# Antibody Fv variants against a Coat F domain-containing protein

The target is a Coat F domain-containing protein from Desulfitobacteriaceae.

Target sequence: MTVQADLEKAVAAAQSALGTYETFSASTLDDSAKQMFKEMSSDMERHVALLRGRLAYVTQNNSMNKSLS

Starting Fv, numbered sequentially along each chain: VH: EVQLEESGGGLVTPGGSLRLSCAASGYTDKNAYASWVRQTPEKRLEWVAFIKPDSGIKSYPDTVKGRFTISRDDAKNTLYLQMSSLQSEDTAMYYCTRGQTWELEYWGRGTTLTVSS VL: QAVVTQESALTTSPGETVTLTCRSSTGAVTDRNFPNWVQEKPDHLFTGLIGALGNRFAGVPVRFSGSLIGGKAALTITGAQTEDEAIYFCALKYNDHLVFGGGTKLTVL

All structures and binding changes are computational predictions, not measurements.

## Heavy-chain contacts with E45 and E22

The first variant changes T to V at heavy-chain position 101, in CDR-H3, where threonine packs against target E45. Predicted binding after this edit is on par with that of the starting design, which remains the reference. Valine keeps that contact and also reaches target V48, suggesting that the threonine hydroxyl is dispensable.

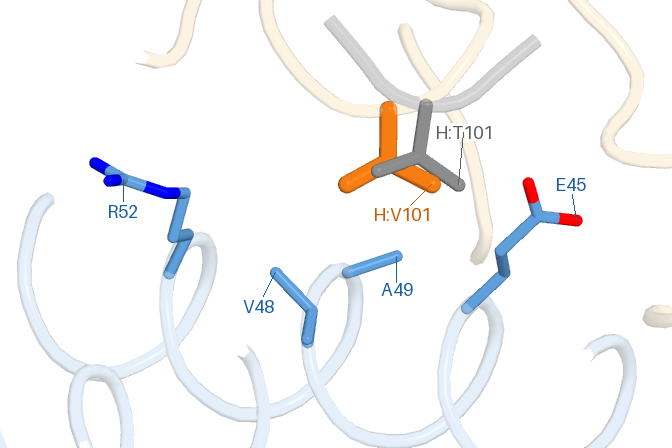
Heavy-chain T to V at position 101 near target E45, V48, A49 and R52, with the old side chain gray, the new one orange and the target blue. The close-ups each come from a single predicted structure, whose polar contacts are dashed; a bond that most other predictions lack is treated as absent in the text.

In CDR-H1, heavy-chain Y33 hydrogen-bonds to target E45. In the variant with Y to F at position 33, predicted recognition of the target is poorer. No reliable pose emerges, so the new contacts are unknown. Since phenylalanine lacks only the hydroxyl, the bond to the carboxylate probably matters.

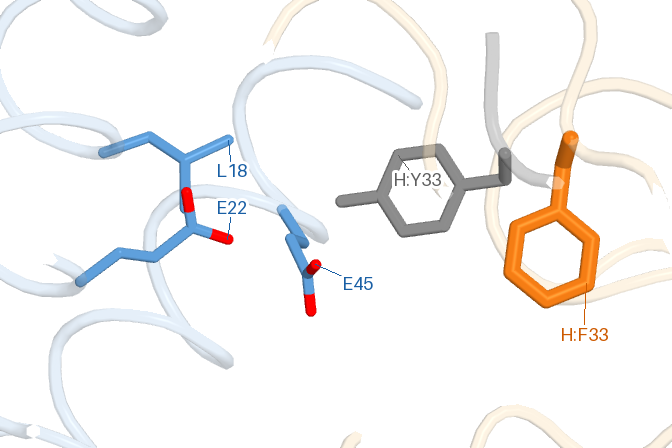
Heavy-chain Y to F at position 33, with target L18, E22 and E45.

The next variant combines heavy-chain I to Q at position 57 and T to I at 101 with light-chain D to T at 31. The original residues pack on target E22, pack on E45 and graze R46, respectively. Modelled binding is diminished. Heavy-chain Q57 adds a hydrogen bond to the E22 backbone and I101 reaches V48, but light-chain K93 loses its bond to target S42 and heavy-chain S55 its packing on E22. No single edit can be blamed.

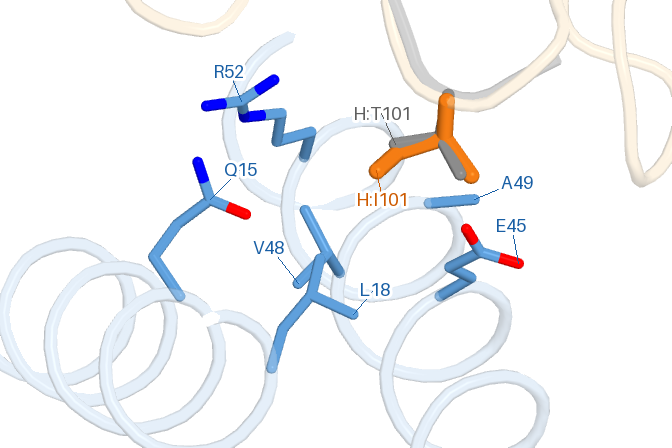
Heavy-chain T to I at position 101, with target Q15, L18, E45, V48, A49 and R52.

## The light-chain loops along the target helix

Light-chain R32 forms a salt bridge with target D43 but lies against the like-charged R46, while F34 packs on E45 and R46, and L53 on A49 and L50. With R to K at position 32, F to Y at 34 and L to F at 53, predicted binding is worse than that of the reference. Y34 hydrogen-bonds to the target backbone and F53 keeps leucine's contacts. However, K32 misses D43 and light-chain K93 releases S42, losses that may outweigh the gains.

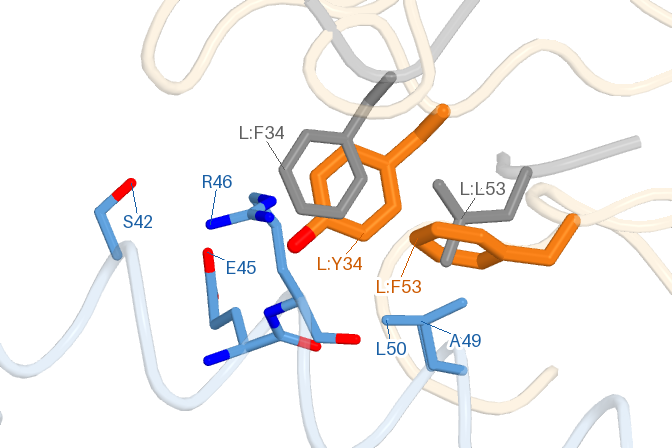
Light-chain F to Y at position 34 and L to F at 53, with target S42, E45, R46, A49 and L50.

Another variant changes light-chain R to Y at position 32, again removing the salt bridge to D43. It also changes heavy-chain A to L at 34 and G to N at 56, neither in steady contact with the target. Predicted recognition is better, and this variant becomes the reference. Y32 packs against and hydrogen-bonds to both target D43 and R46, and light-chain N55 gains a bond to the A49 backbone. A neutral ring plausibly suits these opposite charges better than arginine does, although the heavy-chain edits, still without steady contacts, may contribute.

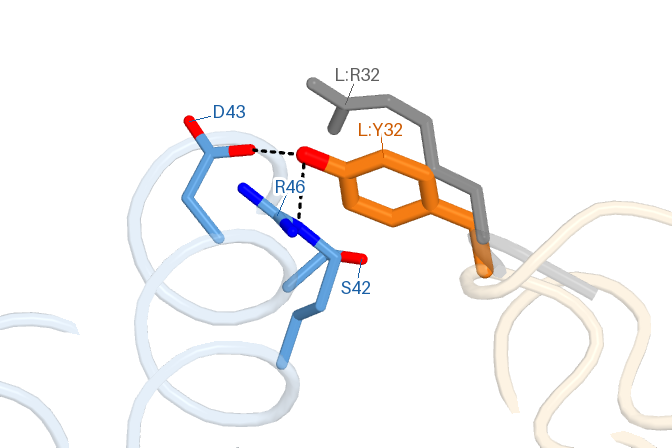
Light-chain R to Y at position 32, with target S42, D43 and R46.

Light-chain L53, in CDR-L2, now packs on target R46 and L50. With L to W at position 53 alone, modelled binding is diminished. Tryptophan touches A49 and L50 but leaves R46, and light-chain N55 loses its backbone bond. The bulky indole may disturb the fit of this loop.

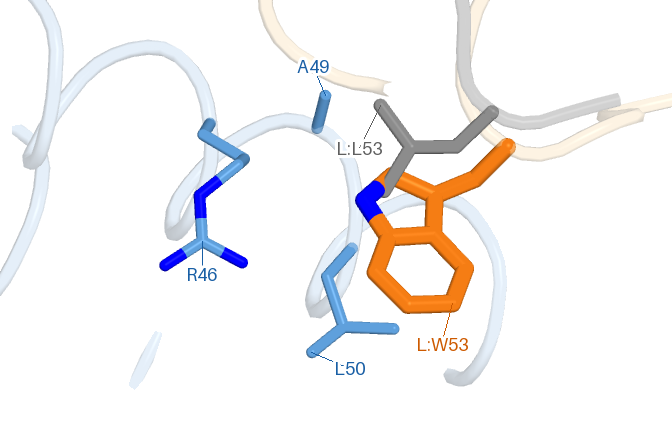
Light-chain L to W at position 53, with target R46, A49 and L50.

In CDR-L1, light-chain D31 packs on target R46, and Y32 bonds to D43 and R46. After D to S at position 31 and Y to V at 32, predicted binding is worse than that of the reference. Serine only brushes R46, while valine packs on it without hydrogen bonding or reaching D43. The shorter side chains probably serve this charged patch less well.

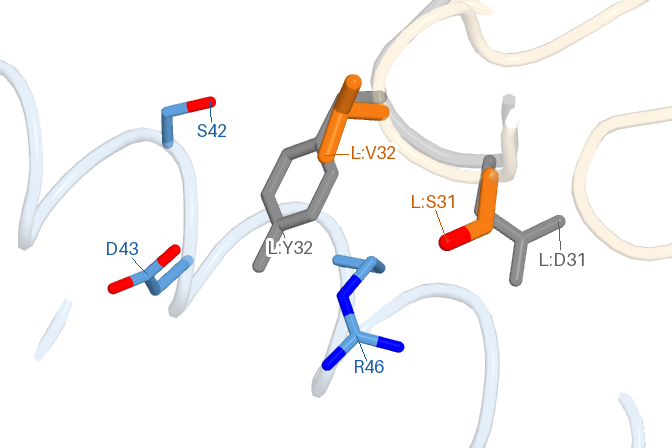
Light-chain Y to V at position 32 and D to S at 31, with target S42, D43 and R46.

## The surroundings of E45 and S42

Heavy-chain Y33 and W102 both hydrogen-bond to and pack on target E45, while light-chain A52 grazes A49. In the variant with heavy-chain Y to H at position 33 and W to F at 102, plus light-chain A to V at 52, predicted recognition is far poorer. The complex cannot be placed with confidence. Shortening one donor to E45 and removing another is a likely cause, though the valine's role is unresolved.

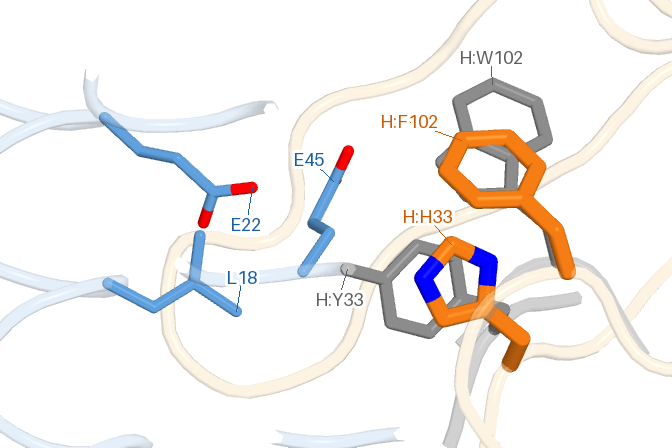
Heavy-chain Y to H at position 33 and W to F at 102, with target L18, E22 and E45.

Light-chain K93, in CDR-L3, makes only glancing contact with target S42 and E45 in the reference. With K to R at position 93, modelled binding is enhanced, and the edit is carried forward. Arginine hydrogen-bonds to S42 and forms a salt bridge with E45, while light-chain Y32 gains packing on S42. The longer, branched guanidinium side chain apparently reaches partners that lysine holds poorly.

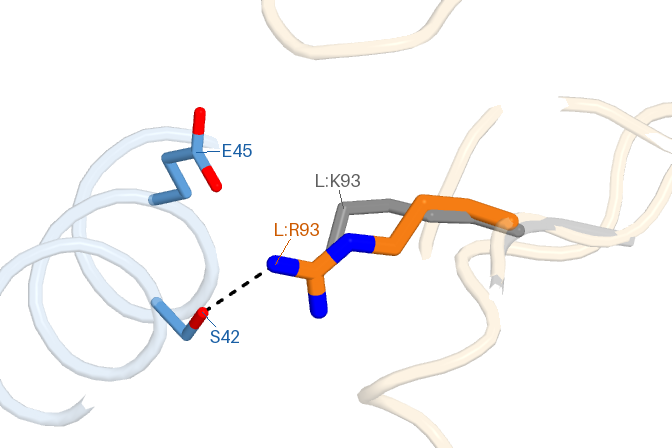
Light-chain K to R at position 93, with target S42 and E45.

## The R46 face and its flanks

Heavy-chain Q100 packs on target R52, light-chain Y32 engages S42, D43 and R46, and light-chain L53 packs on R46 and L50. After Q to L at position 100, Y to R at 32 and L to D at 53, predicted binding is far worse than that of the reference. L100 packs on A49 and R52, R32 forms salt bridges with E39 and D43, and D53 forms one with R46. Meanwhile, heavy-chain N31 leaves target Q15 and I57 leaves E22. The new ion pairs may not repay the desolvation of their charges and the lost packing.

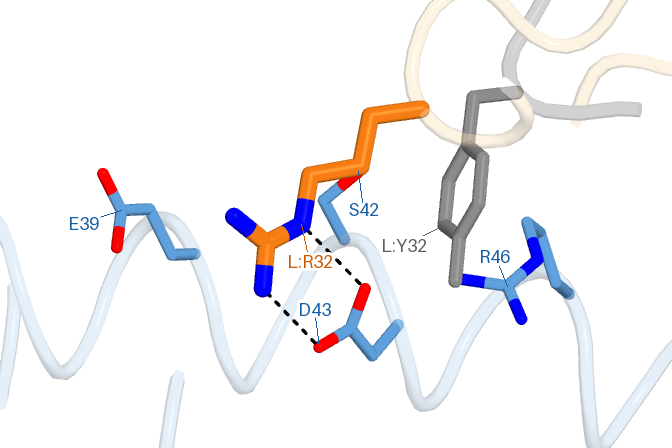
Light-chain Y to R at position 32, with target E39, S42, D43 and R46.

The same light-chain residues next receive Y to H at position 32 and L to V at 53. These accompany heavy-chain I to Y at 57, where isoleucine packs on target E22. Predicted recognition is poorer. Histidine bonds only to S42, and neither V53 nor Y57 holds a steady contact, so losses at all three sites may contribute.

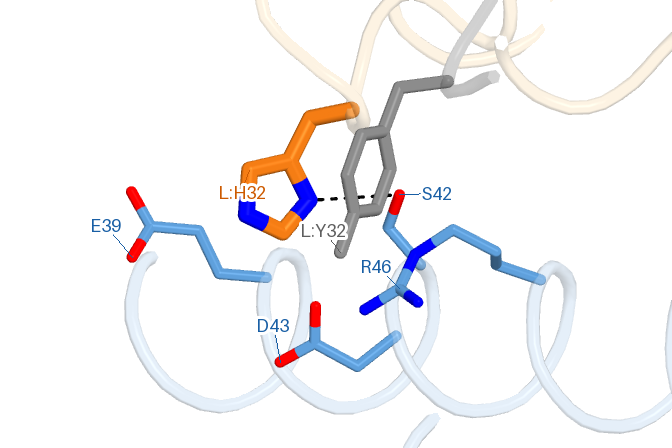
Light-chain Y to H at position 32, with target E39, S42, D43 and R46.

Light-chain F34 lies against target E45 and R46, and L53 against R46 and L50. With F to Q at position 34 and L to I at 53, modelled binding is greatly diminished. Glutamine merely skims the helix, and isoleucine retains only L50. Both give up packing on R46, whose long side chain probably benefits from nonpolar cover.

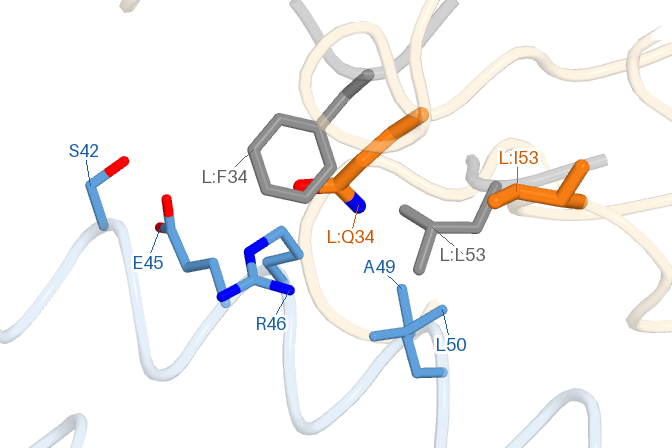
Light-chain F to Q at position 34 and L to I at 53, with target S42, E45, R46, A49 and L50.

A further variant pairs light-chain F to W at position 34, over target E45 and R46, with heavy-chain I to H at 57, against E22. Its predicted binding is far worse than that of the reference. Both new residues keep the old contacts, and tryptophan adds A49, so the contacts do not explain the decline.

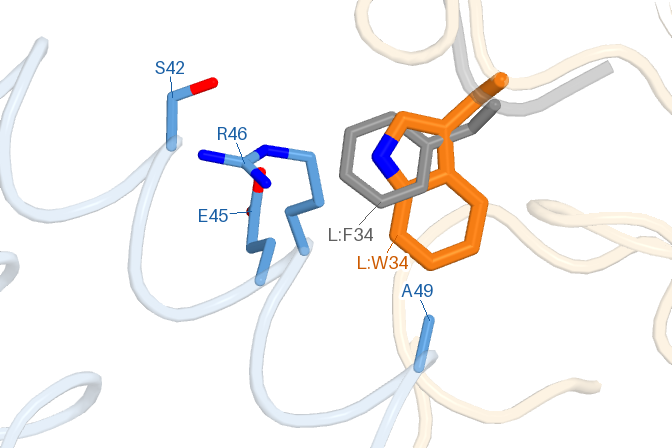
Light-chain F to W at position 34, with target S42, E45, R46 and A49.

## The CDR-H2 loop

Heavy-chain P53 and D54 make no steady contact with the target. In the variant with P to V at position 53 and D to A at 54, predicted recognition is better, and it becomes the reference. The new residues also lack steady contacts, and heavy-chain D29 loses a salt bridge with target R52. The contacts leave the gain unexplained, though altered loop shape or less negative charge on a loop facing E22 could contribute.

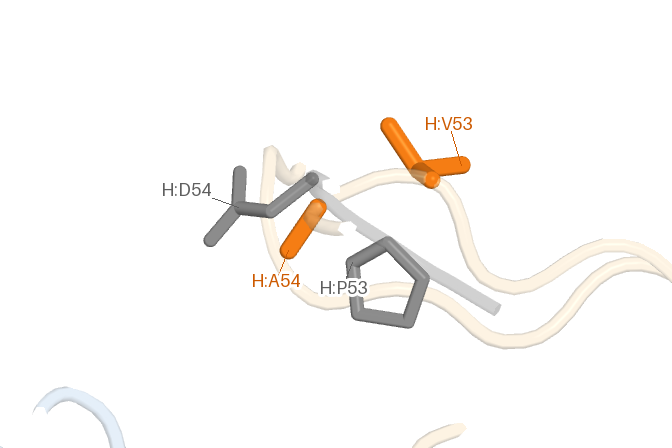
Heavy-chain P to V at position 53 and D to A at 54, with no target residue close enough to be drawn.

Heavy-chain S55 hydrogen-bonds to target E22, and I57 packs against it. With S to G at position 55 and I to T at 57, modelled binding is preserved, and the reference stands. Glycine makes only faint contact, but threonine now bonds to E22 and heavy-chain K52 gains packing there, which may compensate.

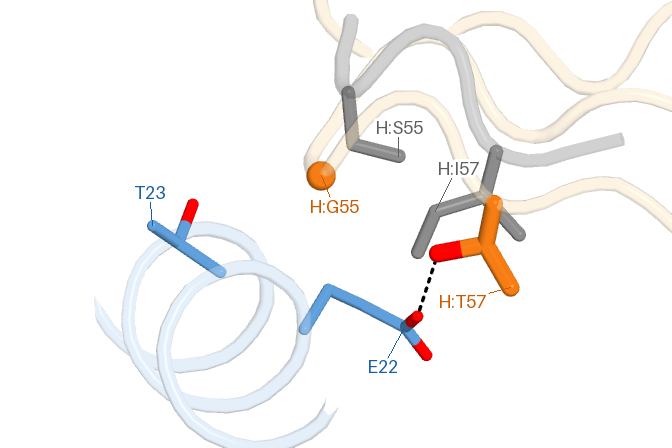
Heavy-chain S to G at position 55 and I to T at 57, with target E22 and T23.

## The assembled interface

The best design carries heavy-chain L34, V53, A54 and N56 with light-chain Y32 and R93. Its modelled interface is confident, and its predicted binding is far better than that of the starting Fv.

Final sequence: VH: EVQLEESGGGLVTPGGSLRLSCAASGYTDKNAYLSWVRQTPEKRLEWVAFIKVASNIKSYPDTVKGRFTISRDDAKNTLYLQMSSLQSEDTAMYYCTRGQTWELEYWGRGTTLTVSS VL: QAVVTQESALTTSPGETVTLTCRSSTGAVTDYNFPNWVQEKPDHLFTGLIGALGNRFAGVPVRFSGSLIGGKAALTITGAQTEDEAIYFCALRYNDHLVFGGGTKLTVL

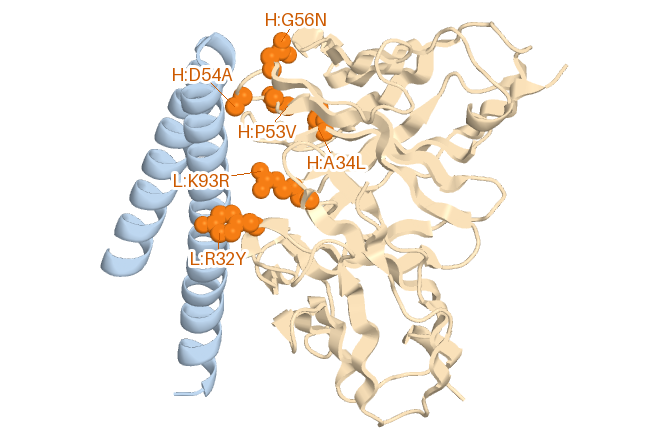
The final complex, with the target pale blue, the binder pale orange and side chains that differ from the start as orange spheres.

The predictions favor surrounding target E45 with aromatic hydrogen-bond donors, heavy-chain Y33 and W102, while heavy-chain K52 pairs with both E45 and E22. Target E22 accepts a hydroxyl from heavy-chain position 55 or 57, and position 101 tolerates threonine or valine. Arginine is preferred to lysine at light-chain position 93, bonding to target S42, although its salt bridge with E45 is absent from the final model.

Along target D43 to L50, the predictions favor light-chain Y32 across D43 and R46, an acidic D31 beside R46, and moderately sized nonpolar residues at F34 and L53. They argue against removing the hydroxyl of heavy-chain Y33 or placing tryptophan at light-chain position 53. More tentatively, because those edits come in combination, they discourage replacing light-chain F34 or trading Y32 and L53 for smaller or charged residues.